Designing a nanobody against a DUF5811 family protein

The target is a DUF5811 family protein from Halobacteriales.

Target sequence, possibly a single domain: MHGNTPYTGPSEDADLSSEQLRTLQNDVASVTEQTRALLPDEFVVGSELTSRTDGTHGTVSVQPPVGRVISTGVPTDASDEEHSDLAHELAAGAALQVKRAISDVDPTAG

Starting nanobody, numbered sequentially along the chain: QVQLVESGGGLVQPGRSLRLSCAASGYISGLGVFAWYRQAPGKQRELVASIFLGGVTSYADSVKGRFTISRDNGKNTVYLQMNSLKPEDTAVYYCNVEDGDYWGQGTQVTVSS

The predicted pose of the binder on its target:
């Protein structure tokens, strides 16, 4: 007769499953690729995964050639349409950061 | 015309959190960019964070990872969640809509032990 100590099966939900991680990476990659396609090469597009208490989130960021980094979160349940909308807004926002940076350097803007 | 009302400021200890709100009334056109600025005594006003209609954001380096800007487009309200507050975050915080140079009256945030 063996002592059997059941210790865990459900604790797997405390960490991302391989399936959930793959899905998040795909969502983040989709937004990243679409954003990169909308911008000239001097804009650097990157991404990052962040673990939070309410789940893991992906972030896509754009470093313009001048100006501040602009970013968005990509929720794990976002649709393809939402990914496209985020990419377009990232691109527009990156262009705005360039305009802001140019305006800050030109004191005669007015 | 647009009117902005900030709220949520106060006195807190270092390491604590505050959430600022900015309620907008009036018309805000489709690509409205909301921002939070702050001005400490004796310093120029500086951009803290901005958020676009669809939720794209930008942050000053000094607040990245600690502050989160968000918006509720149904209520025309923008929020600034400020975590891990430091004494150097002490300032009057102003809400701004960039498209029309609209500003609120400001809300005081003081971080002091």
């Amino acid at each position: 007769m063996h002592g059997n100590t059941p210790y865990t099966g459900p604790s797997e939900d405390a960490d991302l499953s391989s399936e959930q991680l793959r899905t998040l990476q795909n969502d983040v990659a989709s937004v990243t690729e679409q954003t990169r396609a909308l911008l000239p090469d001097e804009f650097v597009v990157g991404s990052e995964l962040t673990s939070r208490t309410d789940g893991t989130h992906g972030t896509v960021s754009v470093q313009p050639p001048v100006g501040r980094v602009i970013s968005t979160g990509v929720p794990t349940d976002a649709s393809d349409e939402e990914h496209s909308d985020l990419a377009h807004e990232l691109a527009a926002g990156a262009a705005l950061q360039v305009k802001r940076a140019i305006s800050d350097v030109d004191p005669t803007a007015g | 015309q647009v009117q902005l009302v900030e709220s949520g400021g106060g006195l807190v200890q270092p390491g604590r959190s505050l959430r600022l709100s900015c309620a907008a009334s009036g018309y805000i056109s489709g690509l409205g960019v909301f921002a939070w600025y702050r001005q400490a005594p004796g310093k120029q006003r500086e951009l803290v964070a901005s958020i676009f209609l669809g939720g794209v954001t930008s942050y000053a380096d000094s607040v990245k990872g600690r502050f989160t800007i968000s918006r509720d487009n149904g209520k025309n309200t923008v929020y600034l969640q400020m975590n891990s507050l430091k004494p150097e975050d002490t300032a009057v915080y102003y809400c701004n809509v960039e498209d029309g140079d609209y500003w609120g009256q400001g809300t005081q945030v003081t971080v002091s032990s």

Every structure and binding outcome here is predicted by modeling, not measured.

What happens when the binder's CDR2 loop takes L53->R and S58->D together?

Result: The pair is expected to help, and this variant becomes the best design so far. The starting nanobody cannot be placed reliably on the target. Now D58 rests against target I70 and Q97, hydrogen bonds to Q97 and forms a salt bridge with target R100, while R53 only grazes target E89. The contacts suggest a larger role for the aspartate, but neither swap is tested alone.

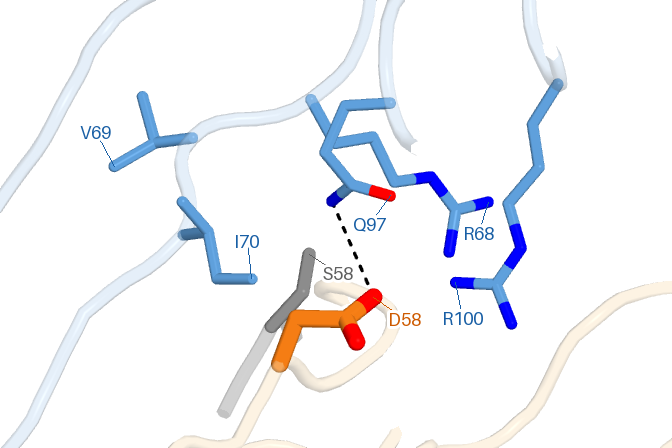
Binder swap S58->D near target I70, Q97 and R100, with the old side chain gray, the new one orange and target residues blue. Dashes in these pictures mark polar contacts in a single prediction; some don't hold up in repeat predictions, and the text doesn't count them.

How does the design fare with S50->R and V56->L, both in CDR2?

Result: It ranks far worse. S50 had hydrogen bonded to target R100, and V56 had nestled against target I70, E89 and L90. The variant has no dependable binding position. An arginine beside target R100 may be repelled, and leucine may crowd its site, but the effects cannot be separated.

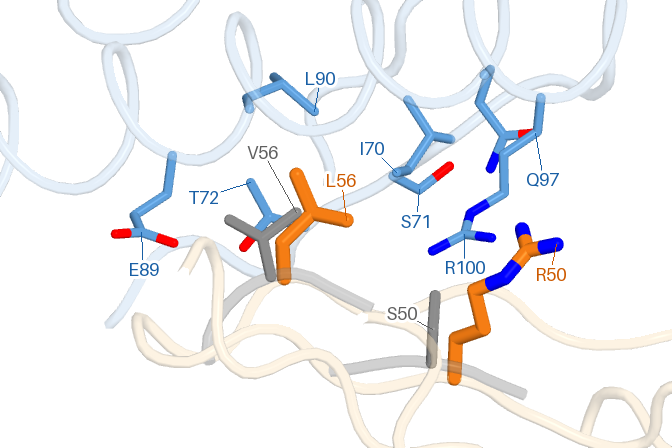
Swaps V56->L and S50->R with target I70, E89, L90 and R100.

What about S50->T on its own?

Result: This swap is expected to hurt. Threonine keeps a hydroxyl like the one S50 offers to target R100, yet the binder's placement becomes uncertain. The added methyl group may crowd the site or turn the hydroxyl away.

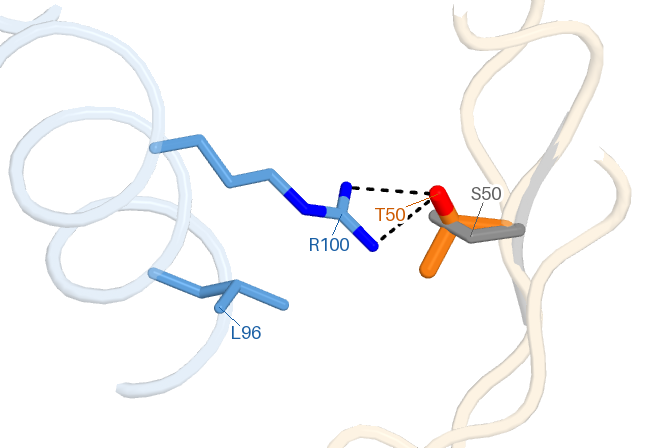
Swap S50->T beside target L96 and R100.

Does lengthening the binder's acidic side chain with D58->E matter?

Result: It is predicted to destabilize the complex severely. D58 had touched target I70, hydrogen bonded to Q97 and paired with R100, whereas glutamate yields no convincing complex. Since the charge is unchanged, the exact placement of the carboxylate probably matters.

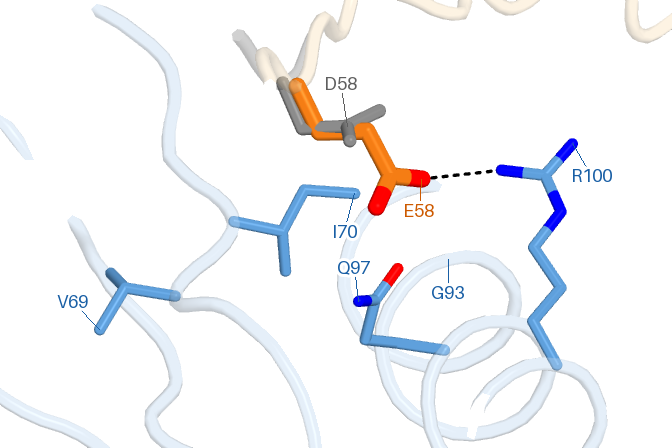
Swap D58->E with target I70, G93, Q97 and R100.

What follows from combining F52->Y and D58->Q in CDR2?

Result: The combination is predicted to be neutral and is not kept. F52 had lain against target I70, E89, A92, G93 and L96; tyrosine retains I70, E89 and G93. Q58 still hydrogen bonds to target Q97, but trades I70 and the R100 salt bridge for contact with target R68 and a hydrogen bond to its backbone. Binder V33 also loses target L96, and binder L47 and S50 lose R100. The new R68 interactions may compensate, so the salt bridge at position 58 appears dispensable in this combination.

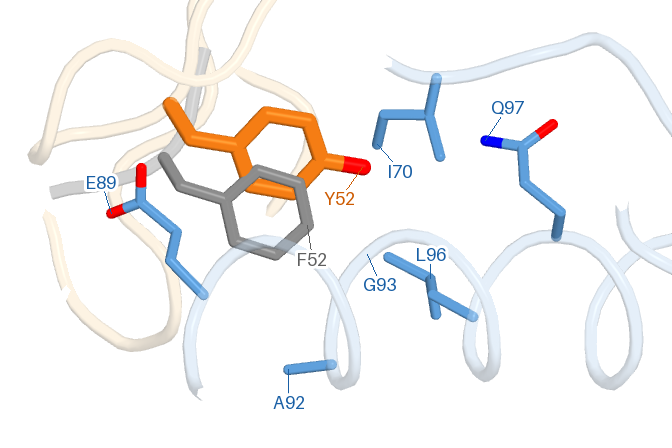
Swap F52->Y among target I70, E89, A92, G93 and L96.

How does a positive charge, introduced by F52->K, affect the design?

Result: Binding is predicted to diminish sharply. The phenylalanine ring had covered a largely nonpolar patch spanning target I70 on a strand and A92, G93 and L96 on a helix. With lysine, no reliable arrangement emerges. A flexible, charged chain is probably a poor substitute for a flat ring there.

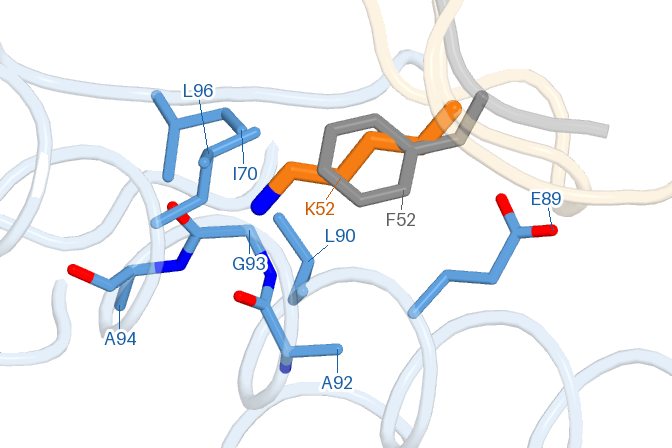
Swap F52->K, laid onto the earlier design's pose, near target I70, E89, G93 and L96.

What does trimming a CDR2 side chain with V56->A do?

Result: It is predicted to boost binding greatly, and the swap joins the best design so far. Alanine keeps valine's contacts with target I70 and E89, including the hydrogen bond from its own backbone to E89, but no longer reaches L90. Binder F52 also loses target A92, and binder D58 loses target I70. These losses do not explain the gain, though a smaller side chain may let the loop settle with less strain.

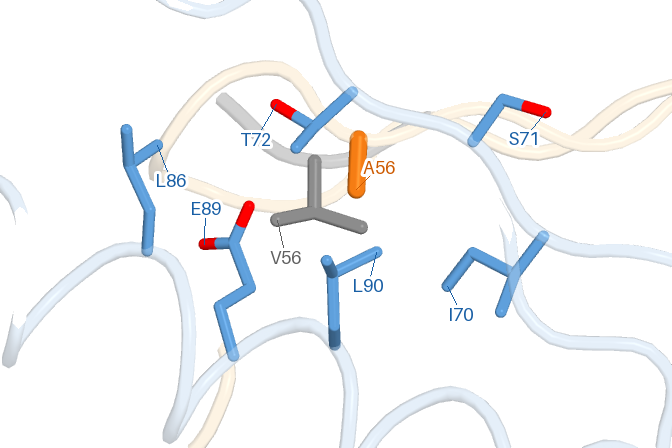
Swap V56->A with target I70, E89 and L90.

In the binder's CDR1 loop, what is the effect of L31->Y?

Result: The variant ranks worse. Leucine had leaned on target A92, whereas tyrosine makes no lasting contact with the target. The bulky ring may fit poorly at this edge of the interface.

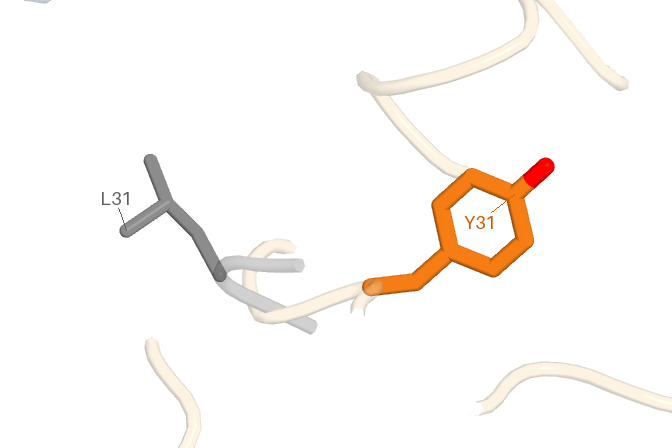
Swap L31->Y, with the old binder laid onto the new pose and no target residue near enough to draw.

How does V33->M, also in CDR1, turn out?

Result: It is predicted to be strongly deleterious. Valine had touched target L96, but methionine finds no consistent partner. Binder L31, F52 and E98 also lose contact with target A92, E89 and L96, respectively, while binder D58 gains target R68. Such scattered changes suggest that the longer side chain shifts how the nanobody sits.

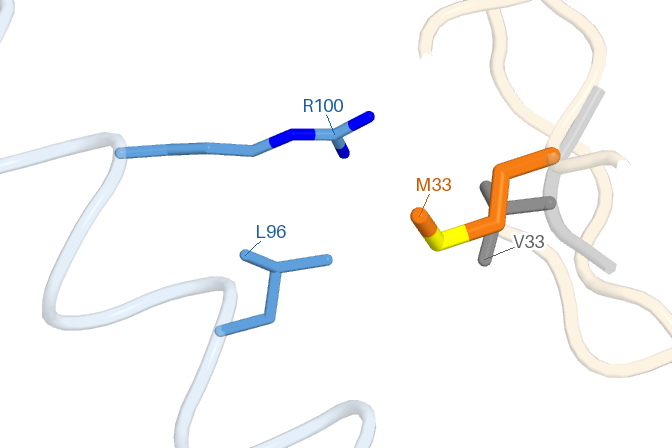
Swap V33->M near target L96 and R100.

What if D58->F puts an aromatic ring in CDR2?

Result: The swap is expected to hurt badly. Phenylalanine can supply neither aspartate's hydrogen bond to target Q97 nor its salt bridge with R100, and the modeled complex becomes unreliable. This site seems to call for a well-placed polar group.

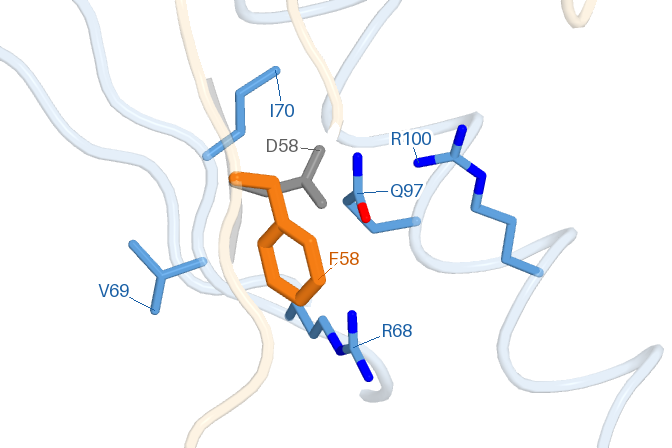
Swap D58->F, laid onto the earlier design's pose, with target R68, I70, Q97 and R100.

How does a different hydrophobic residue, F52->I, compare?

Result: It ranks far worse. F52 had spanned target I70, E89, G93 and L96, and with isoleucine the binder has no well-defined position. Hydrophobicity alone appears insufficient. A flat ring may lie over the helix at target G93, which has no side chain, in a way that a branched residue cannot.

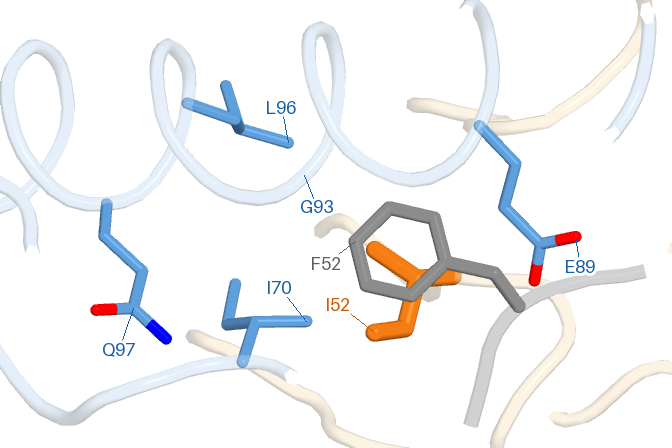
Swap F52->I facing target I70, E89, G93 and L96.

What comes of adding a side chain in CDR2 with G54->L?

Result: This is predicted to stabilize the complex, and the variant becomes the best design so far. Glycine had offered only a backbone hydrogen bond to target E89. Leucine preserves it and also lies against D85, L86 and E89 on the target helix. Covering target L86 and the carbon portions of its acidic neighbors plausibly outweighs the loosened contact between binder L31 and target A92.

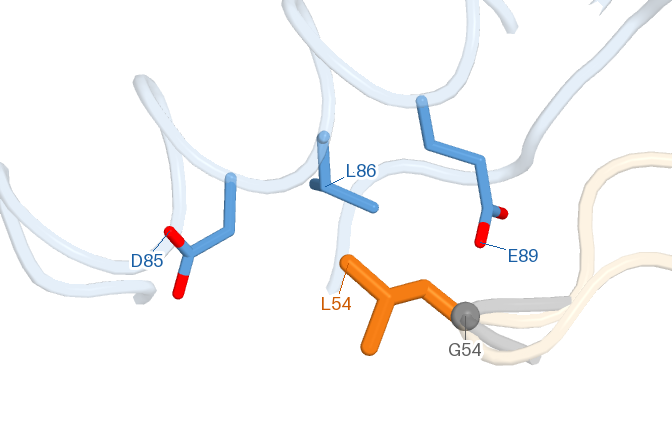
Swap G54->L alongside target D85, L86 and E89.

Does L31->R in CDR1 change the picture?

Result: The variant ranks about the same, so leucine stays. By now L31 only brushes target A92, and arginine does likewise. The position seems too peripheral for the added charge to count.

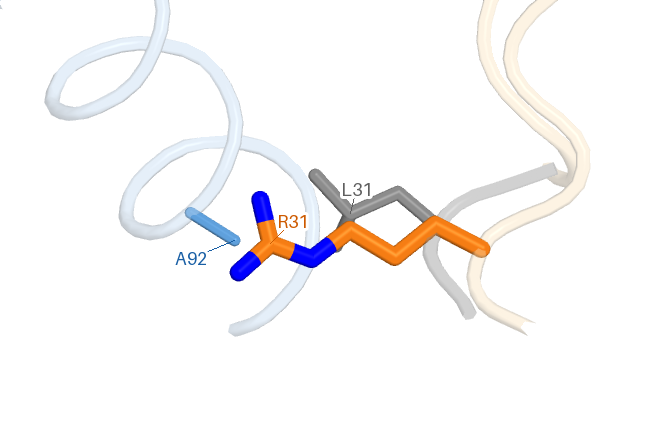
Swap L31->R near target A92.

What is the effect of a ring at binder position 54, through L54->F?

Result: Little change in binding is predicted, and leucine is retained. Phenylalanine keeps the contacts with target D85 and E89 and the backbone hydrogen bond to E89, but misses L86. Either hydrophobic side chain appears to cover this stretch of helix adequately.

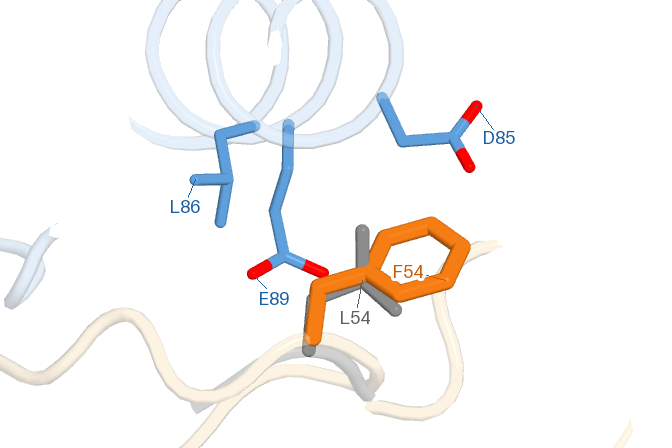
Swap L54->F with target D85, L86 and E89.

How do the adjacent CDR2 swaps T57->I and D58->P fare together?

Result: They are predicted to destabilize the complex greatly. T57 had formed a backbone-to-backbone hydrogen bond with S71 on the target strand, while D58 engaged target Q97 and R100. The variant cannot be positioned with any certainty. Proline removes the carboxylate and constrains the backbone beside that strand contact, making it a plausible cause, but isoleucine may contribute too.

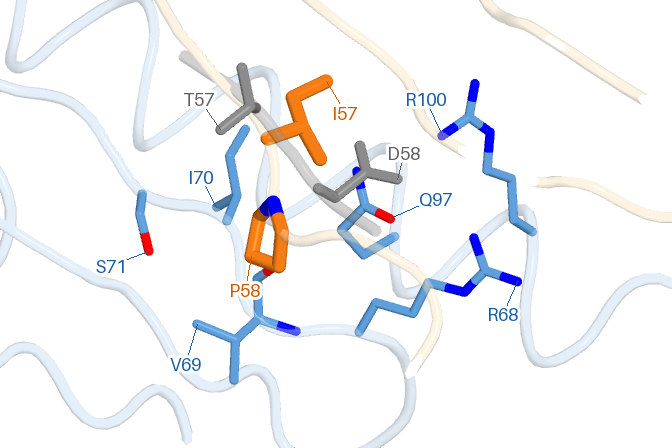
Swaps D58->P and T57->I, laid onto the earlier design's pose, near target S71, Q97 and R100.

In the binder's CDR3 loop, what does D99->P do?

Result: It is expected to hurt considerably. Neither aspartate nor proline holds a contact with the target here, but the neighboring binder residue E98 loses its salt bridge with target R100. Proline probably reshapes the loop, showing how a residue can matter without touching the target.

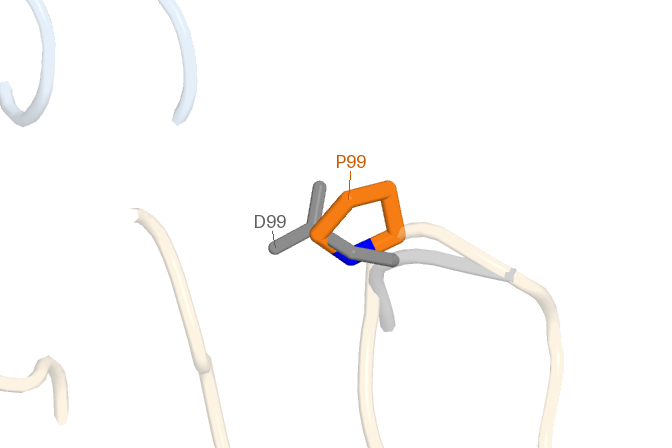
Swap D99->P, with the old binder laid onto the new pose and no target residue within drawing range.

What happens when L31->D places a negative charge in CDR1?

Result: The swap is predicted to be neutral and is not adopted. Leucine's glancing contact with target A92 disappears, and aspartate gains nothing lasting in its place. There was apparently little to lose.

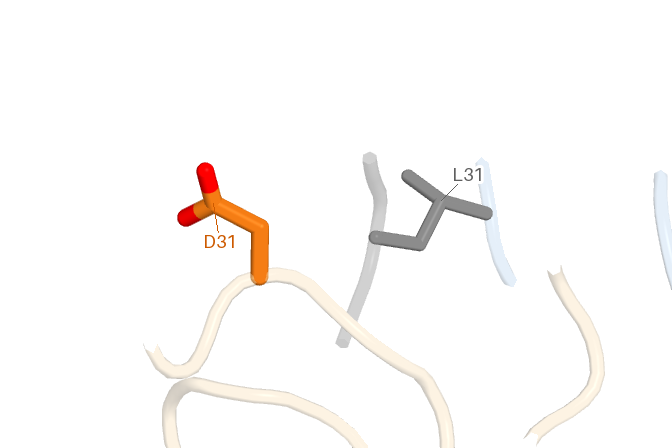
Swap L31->D, with the old binder laid onto the new pose and no target residue close enough to show.

How does the design respond to E98->W in CDR3?

Result: A steep drop in binding is predicted. Glutamate had rested against target L96 while forming a salt bridge with R100. With tryptophan, no trustworthy binding arrangement is found. Lost charge pairing is a likely reason, in line with the D99->P variant, though added bulk may also matter.

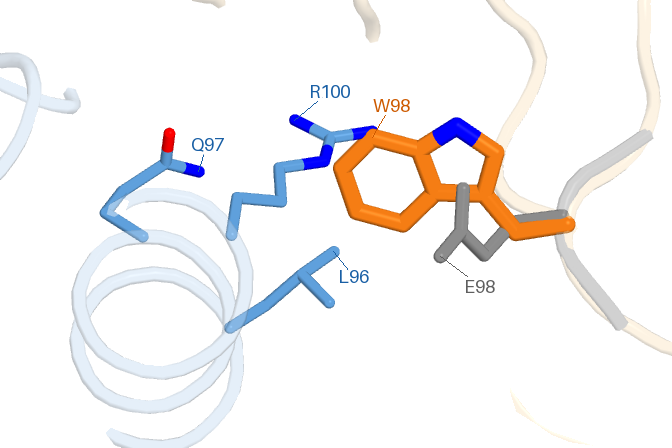
Swap E98->W, laid onto the earlier design's pose, beside target L96, Q97 and R100.

What does removing a CDR2 charge with R53->A do?

Result: The variant ranks about level with the best design so far, and arginine stays. Both residues hydrogen bond to target E89 through their own backbone, so the arginine side chain seems to add little. This supports, without proving, the idea that S58->D drove the gain in the first variant.

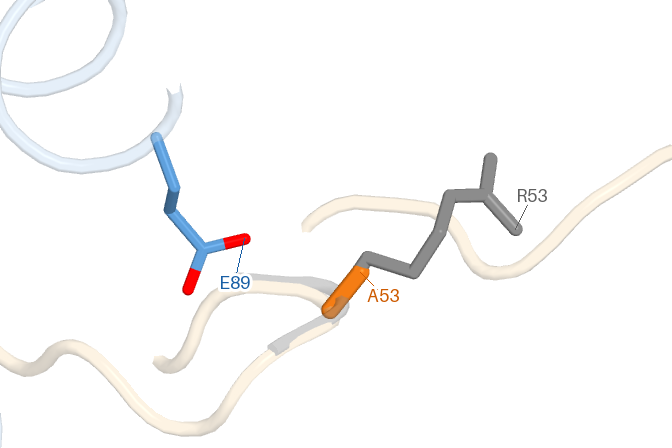
Swap R53->A next to target E89.

The best design overall carries L53->R, G54->L, V56->A and S58->D. It ranks far better than the starting nanobody, and its interface is predicted with confidence.

Final sequence: QVQLVESGGGLVQPGRSLRLSCAASGYISGLGVFAWYRQAPGKQRELVASIFRLGATDYADSVKGRFTISRDNGKNTVYLQMNSLKPEDTAVYYCNVEDGDYWGQGTQVTVSS

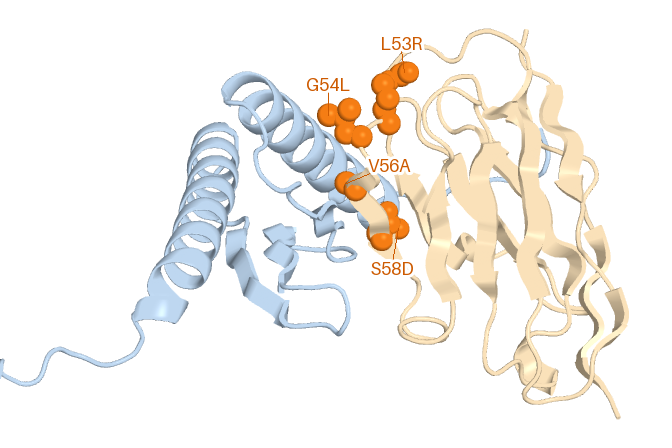
The whole final complex, with the target pale blue, the binder pale orange and the side chains that differ from the start as orange spheres.

Against this target, the predictions favor a binder whose CDR2 covers the helical surface from D85 to R100 and the neighboring strand. Binder position 52 suits an aromatic ring over target I70, E89, G93 and L96. Position 54 benefits from a sizable hydrophobic residue, leucine or phenylalanine, while position 56 does much better with alanine than valine. The backbone of binder residues 53 to 56 hydrogen bonds to target E89, and that of binder T57 pairs with target S71, so loop shape probably matters alongside side-chain chemistry.

Around target R100, the predictions favor precisely placed polar groups on the binder: serine at 50, glutamate at 98, and aspartate at 58, which also hydrogen bonds to target Q97. Glutamine at 58 is tolerated alongside tyrosine at 52. The binder's framework residue L47 adds contacts with target R68 and R100.

The predictions disfavor lysine or isoleucine at binder position 52, glutamate or phenylalanine at 58, threonine at 50, methionine at 33, tryptophan at 98 and proline at 99, as well as the pairs S50->R with V56->L and T57->I with D58->P. There is more freedom at 53, which accepts alanine, and at 31, which accepts either charge, although tyrosine there ranks worse.